Minibinder substitutions against a Methylococcaceae DUF2383 domain-containing protein

The starting design is a 64-residue minibinder that lays two helices against a largely helical face of the target, a DUF2383 domain-containing protein from Methylococcaceae.

Target: MRNFEQVKDVLDHGKALHDQIRNYYETLKQQADNSQIRLKMALDYLSRHEDEQKEMLERFEENARSAILDTWLQFAPSDHVEELLANAAPRPDMTVDEVVKMACAFDDALVTLYKEAAAEMDDPKARDVFNNLAEASEKEKQRIIRDTQQMLHEI

Starting design: MSEEKEEELLFALWYARIMIRRAARRARSSNSEKYKERYRSDIKFYASLYRAVLKLLKEMRAKQ

On the binder's first helix, Phe11, Ala12, Trp14 and Tyr15 cover a patch around target Met41 and Met151. Further along, Arg22 and Arg26 pair with target Glu52, while the second helix makes polar contacts with target Asp44, Arg48, Asp51, Glu55 and Glu58.

All structures, and all judgments of whether binding rises, falls or holds, are computed rather than measured. Each round modifies the reference, meaning the best design so far, which stays in place unless a replacement is stated. Residues are the binder's unless assigned to the target.

1. E7K/K34E — predicted effect: neutral for binding. Position 7 only grazes target Arg38 with either charge. Glu34 gives up the salt bridge from Lys34 to target Glu58, which suggests that this bridge is dispensable.

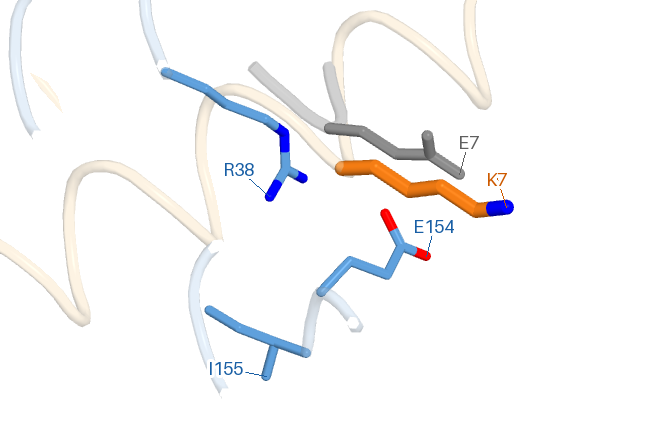
E7K near target Arg38, Glu154 and Ile155, with the old side chain gray, the new one orange and target residues blue. Here and below, any dashes link polar atoms that lie close in one sampled model; the text follows the consensus of the predictions, so the two can differ.

2. A12D/Y15R in the binder is expected to lower affinity, and the variant cannot be placed reliably. In the reference both residues rest on target Met41, and Tyr15 also reaches target Met151, Asp44 and the Tyr45 backbone. Burying charges against methionines is probably costly, though either substitution could be responsible.

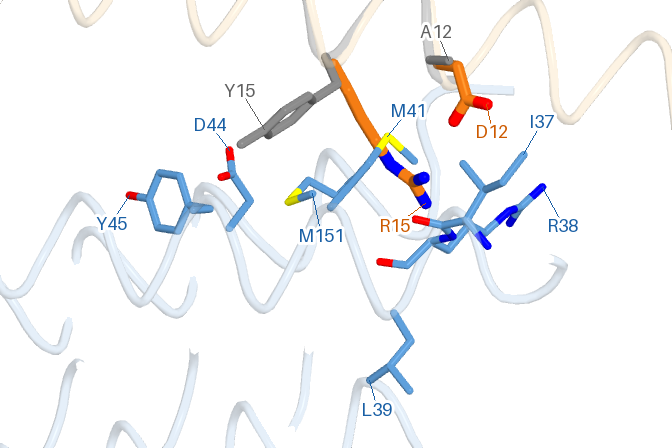
A12D/Y15R overlaid on the reference pose, near target Met41, Asp44, Tyr45 and Met151.

3. Set against the reference, E7Q/F11Y is indistinguishable in predicted binding. Gln7 remains peripheral. Tyr11 keeps the phenylalanine's contacts with target Arg38, Met41 and Met151 and adds Ile155, so the site appears to have room for a hydroxyl.

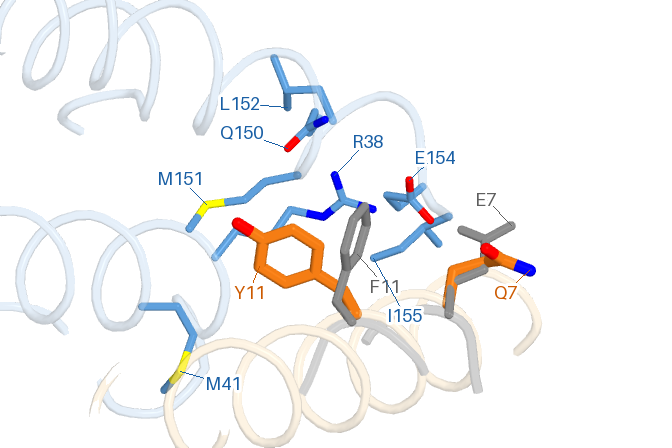
E7Q/F11Y with target Arg38, Met41, Met151 and Ile155.

4. The E7L/Y15Q variant is predicted to bind worse, and its position on the target is uncertain. Glu7 has little contact to lose, so the likelier cause is Gln15, which offers no ring to cover target Met41 and Met151.

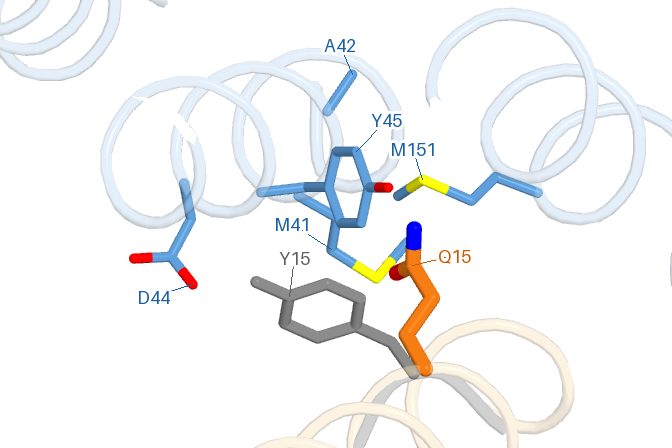
Y15Q overlaid on the reference pose, near target Met41, Asp44 and Met151.

5. Swapping in E7W/Y35R gives a weaker predicted binder with no dependable placement. In the reference, Tyr35 lies against target Glu55 and hydrogen-bonds to target Glu58. Arginine should suit those acids, and Glu7 is marginal, so the contacts do not explain the loss.

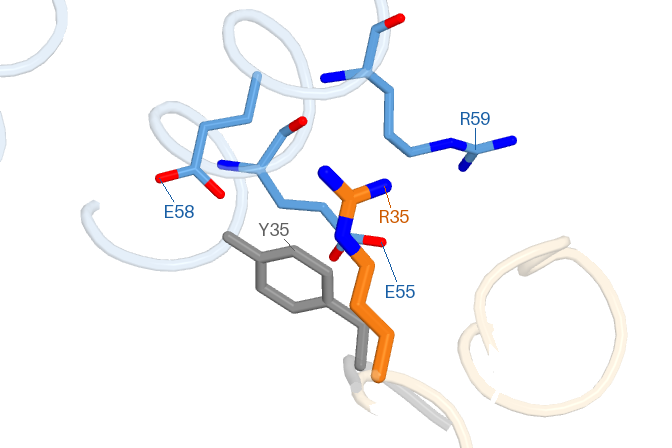
Y35R overlaid on the reference pose, near target Glu55, Glu58 and Arg59.

6. The E7F/W14Y variant is expected to bind about as tightly as the reference. Phe7 settles against target Arg38 and Ile155. Tyr14 covers target Gln150, Met151 and Glu154 as tryptophan does, with its hydrogen bond moving from Glu154 to Gln150. The added contact brings no evident benefit.

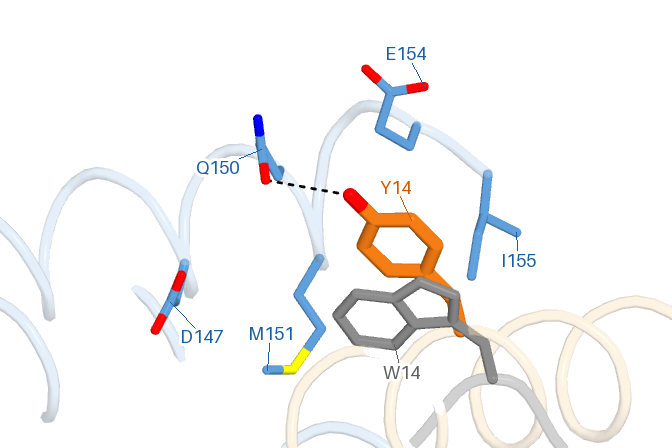
W14Y with target Gln150, Met151 and Glu154.

7. W14V/R38Q — predicted effect: strongly favorable for binding. Val14 keeps contact with target Gln150 and Met151 but lets go of Glu154. Gln38 loses the salt bridge to target Asp51 and only brushes target Arg48. Elsewhere, Ile18 gains contact with target Tyr45 and Asp147, Glu7 pairs with target Arg38, and Arg26 loses its bridge to target Glu52. A smaller residue at 14 may let the helix seat better, or removing a positive charge near target Arg48 may help; the two cannot be separated. This variant becomes the reference.

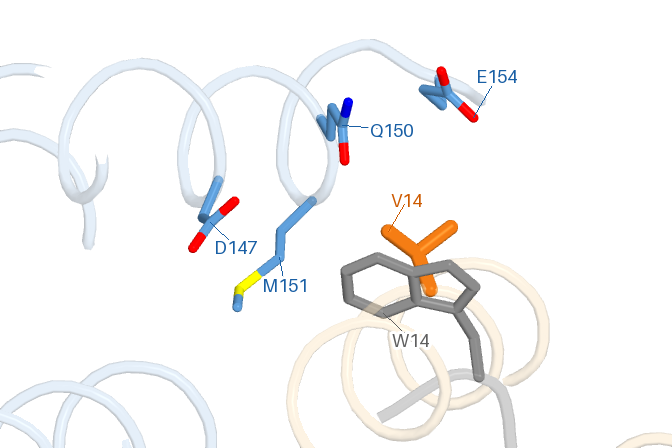
W14V with target Asp147, Gln150, Met151 and Glu154.

8. E8D/Y35R is expected to raise affinity. Asp8 forms a salt bridge with target Arg38, which Glu8 hardly reaches. Arg35 stays against target Glu55 and bridges to both Glu55 and Glu58, although Arg21 loses a bridge to target Asp147. Both new residues complement the local charge. Y35R also appears in round 5, so the outcome there may reflect E7W or the earlier background. Both substitutions enter the reference.

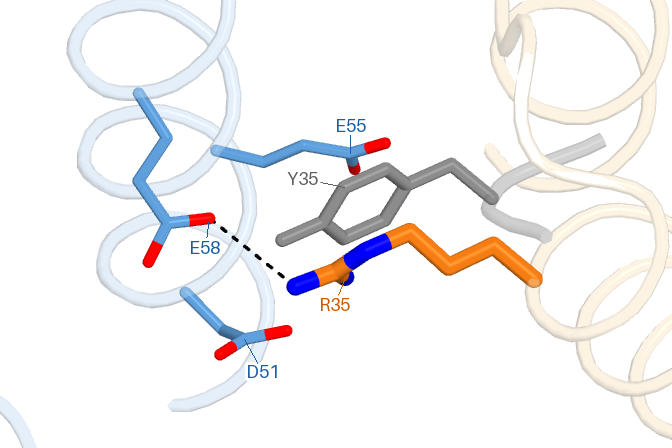
Y35R with target Asp51, Glu55 and Glu58.

9. Against the reference, F11L/Y15W is far inferior in predicted binding, and no convincing complex emerges. Both original rings lie on target Met41 and Met151. Leucine may underfill one site and tryptophan may crowd the other, so hydrophobic character alone seems insufficient.

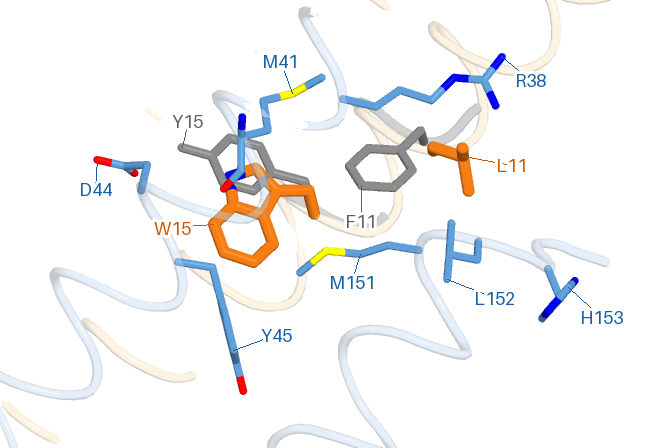
F11L/Y15W overlaid on the reference pose, near target Arg38, Met41, Asp44 and Met151.

10. The E4P/E7K variant is predicted to bind about the same. Pro4 loses the backbone hydrogen bond from Glu4 to target Arg38. Position 7 trades its salt bridge with target Arg38 for one with target Glu154, so this edge apparently offers a partner for either charge.

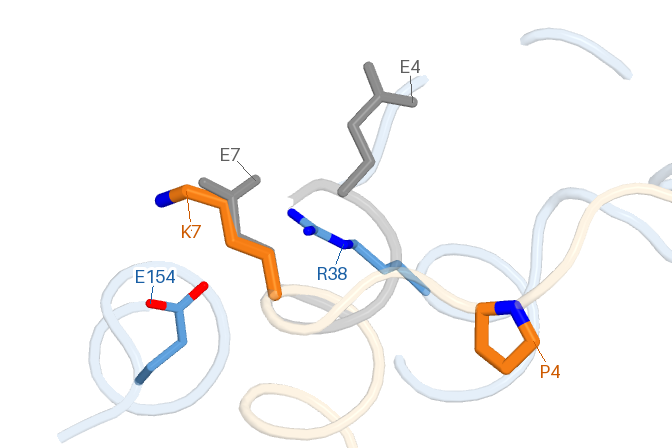
E4P/E7K with target Arg38 and Glu154.

11. With Y15D/R25T swapped in, predicted binding is much weaker and the placement unreliable. Thr25 removes a positive charge near target Arg143, which should do little harm. Asp15 is the likelier problem, since it strips the ring from the methionine patch and would put an acid beside target Asp44.

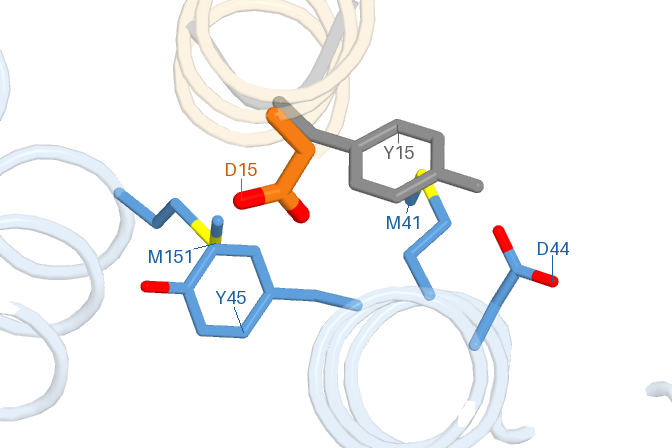
Y15D overlaid on the reference pose, near target Met41, Asp44 and Met151.

12. The E7K/S29L variant is expected to bind more tightly than the reference. Lys7 gives up the salt bridge to target Arg38, and Glu4 forms one instead. Leu29 only skims target Arg59, losing the backbone hydrogen bond made by Ser29. These contacts do not account for the gain. Because pairs containing E7K are neutral in rounds 1 and 10, leucine's greater helix propensity is a possible but unproven explanation. The reference takes on both substitutions.

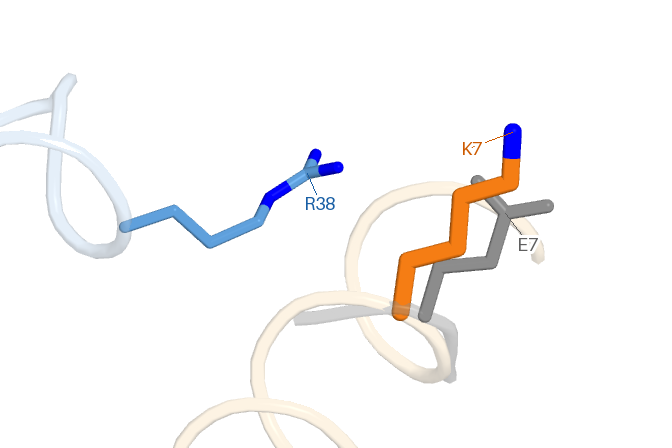
E7K with target Arg38.

13. F11W/L29S — predicted effect: strongly unfavorable for binding. Trp11 keeps the contacts of Phe11 with target Arg38, Met41, Met151 and Leu152 and extends to Val96 and Ile155. Position 29 remains marginal at target Arg59. The larger ring may fit awkwardly despite touching more, but the return to serine could also contribute.

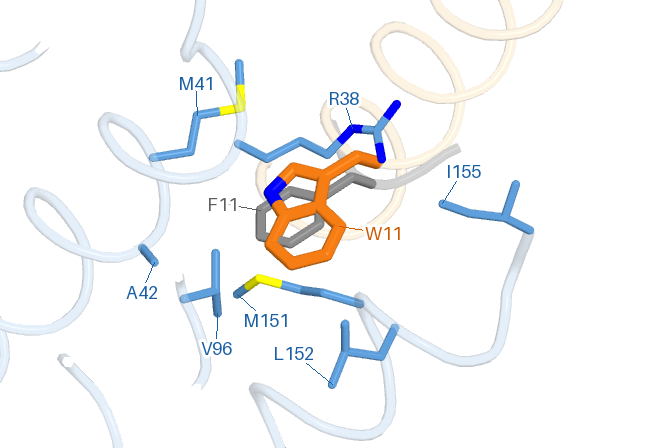
F11W with target Arg38, Met41, Val96, Met151, Leu152 and Ile155.

14. Y15F/R26Q is expected to leave affinity intact. Phe15 loses the hydrogen bond to target Asp44 but still covers target Met41 and Met151, and it adds Tyr45. Gln26 stays against target Glu52 without the arginine's bridges to Asp51 and Glu55. The ring at 15 thus seems to matter more than its hydroxyl.

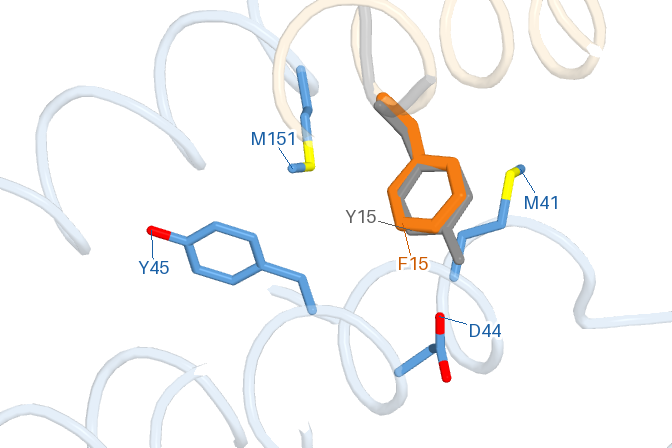
Y15F with target Met41, Asp44, Tyr45 and Met151.

15. Compared with the reference, L10F/R17F shows no clear difference in predicted binding. Contact at position 10 shifts from target Glu154 to His153. Arg17 only brushes target Gln150 and Ile155, and Phe17 finds no lasting partner. Aromatic rings seem to add little at this rim.

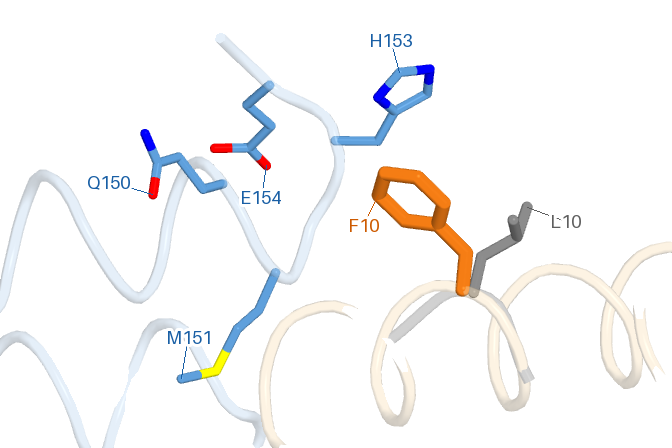
L10F with target Gln150, Met151, His153 and Glu154.

16. The R25W/R26E variant is predicted to bind about as well as the reference. Trp25 loses a salt bridge to target Glu52, but also the unfavorable approach to target Arg143. Glu26 replaces bridges to target Asp51 and Glu55 with one to Arg59, while sitting near the like charges of target Glu52 and Glu55. Gains and losses may offset each other on this mixed surface.

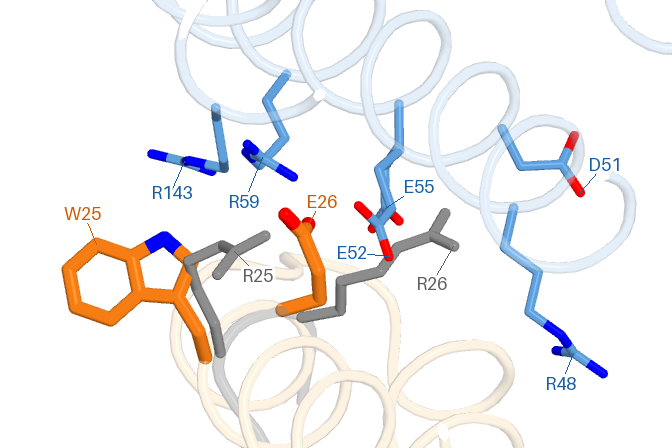
R25W/R26E with target Asp51, Glu52, Glu55, Arg59 and Arg143.

17. Introducing E4L/F11W yields a much weaker predicted binder. Leu4 trades the salt bridge with target Arg38 for contact with Ile37, and Trp11 again reaches target Val96. Both pairs containing F11W fall sharply, this one with Leu29 retained. That implicates the oversized ring, although it is never tested alone.

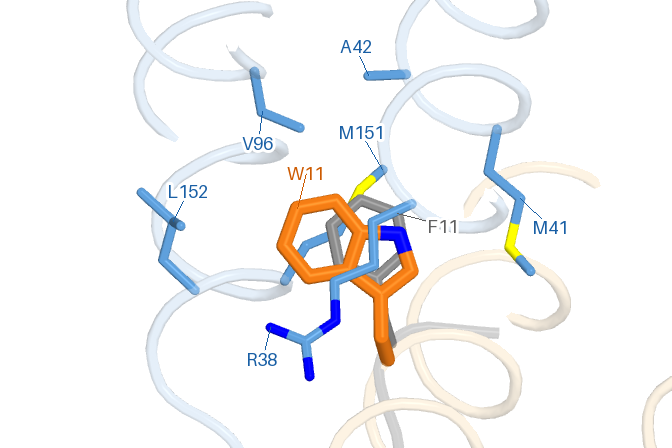
F11W with target Arg38, Met41, Val96, Met151 and Leu152.

18. The Y15N/R22V variant is expected to bind far less tightly than the reference, and its pose is unresolved. Asn15 is probably too small and polar to cover the methionines. Val22 also cannot reproduce the hydrogen bond from Arg22 to target His49 or its salt bridge to Glu52, so both changes may contribute.

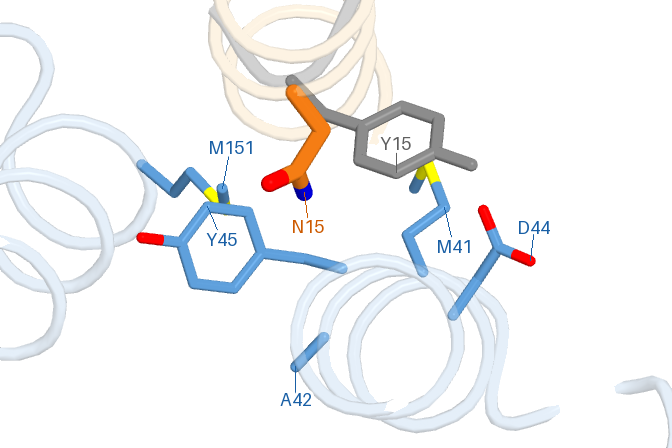
Y15N overlaid on the reference pose, near target Met41, Asp44, Tyr45 and Met151.

The best design overall is the round 12 variant, which carries E7K/E8D/W14V/S29L/Y35R/R38Q. It has a confidently modelled interface and is predicted to bind far better than the start.

Final design: MSEEKEKDLLFALVYARIMIRRAARRARLSNSEKRKEQYRSDIKFYASLYRAVLKLLKEMRAKQ

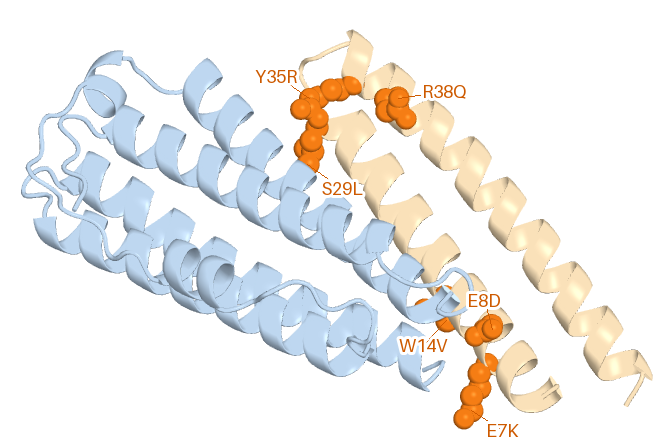
The final complex, with the target pale blue, the binder pale orange and side chains that differ from the start as orange spheres.

The predictions favor a binder that covers target Met41 and Met151 with two six-membered aromatic rings, phenylalanine or tyrosine at positions 11 and 15. Small Ala12, compact Val14 and Ile18 complete this patch in the best design. Avoid tryptophan at 11 and charged or small polar residues at 15. The pairs bringing Leu11 with Trp15, or Asp12 with Arg15, are also disfavored.

Around that patch, the favored design places acids at 4 and 8 beside target Arg38, Arg22 against target Tyr45, His49 and Glu52, and Arg35 among target Asp51, Glu55 and Glu58. It keeps Asp42 and Tyr46 facing target Arg48, though neither is varied, and carries neutral Gln38 and Leu29, whose individual contributions are unknown. Positions 7, 10, 17, 25, 26 and 34 tolerate quite different side chains in at least some pairings. Fit over the methionines appears to matter more than extra contacts at the edges.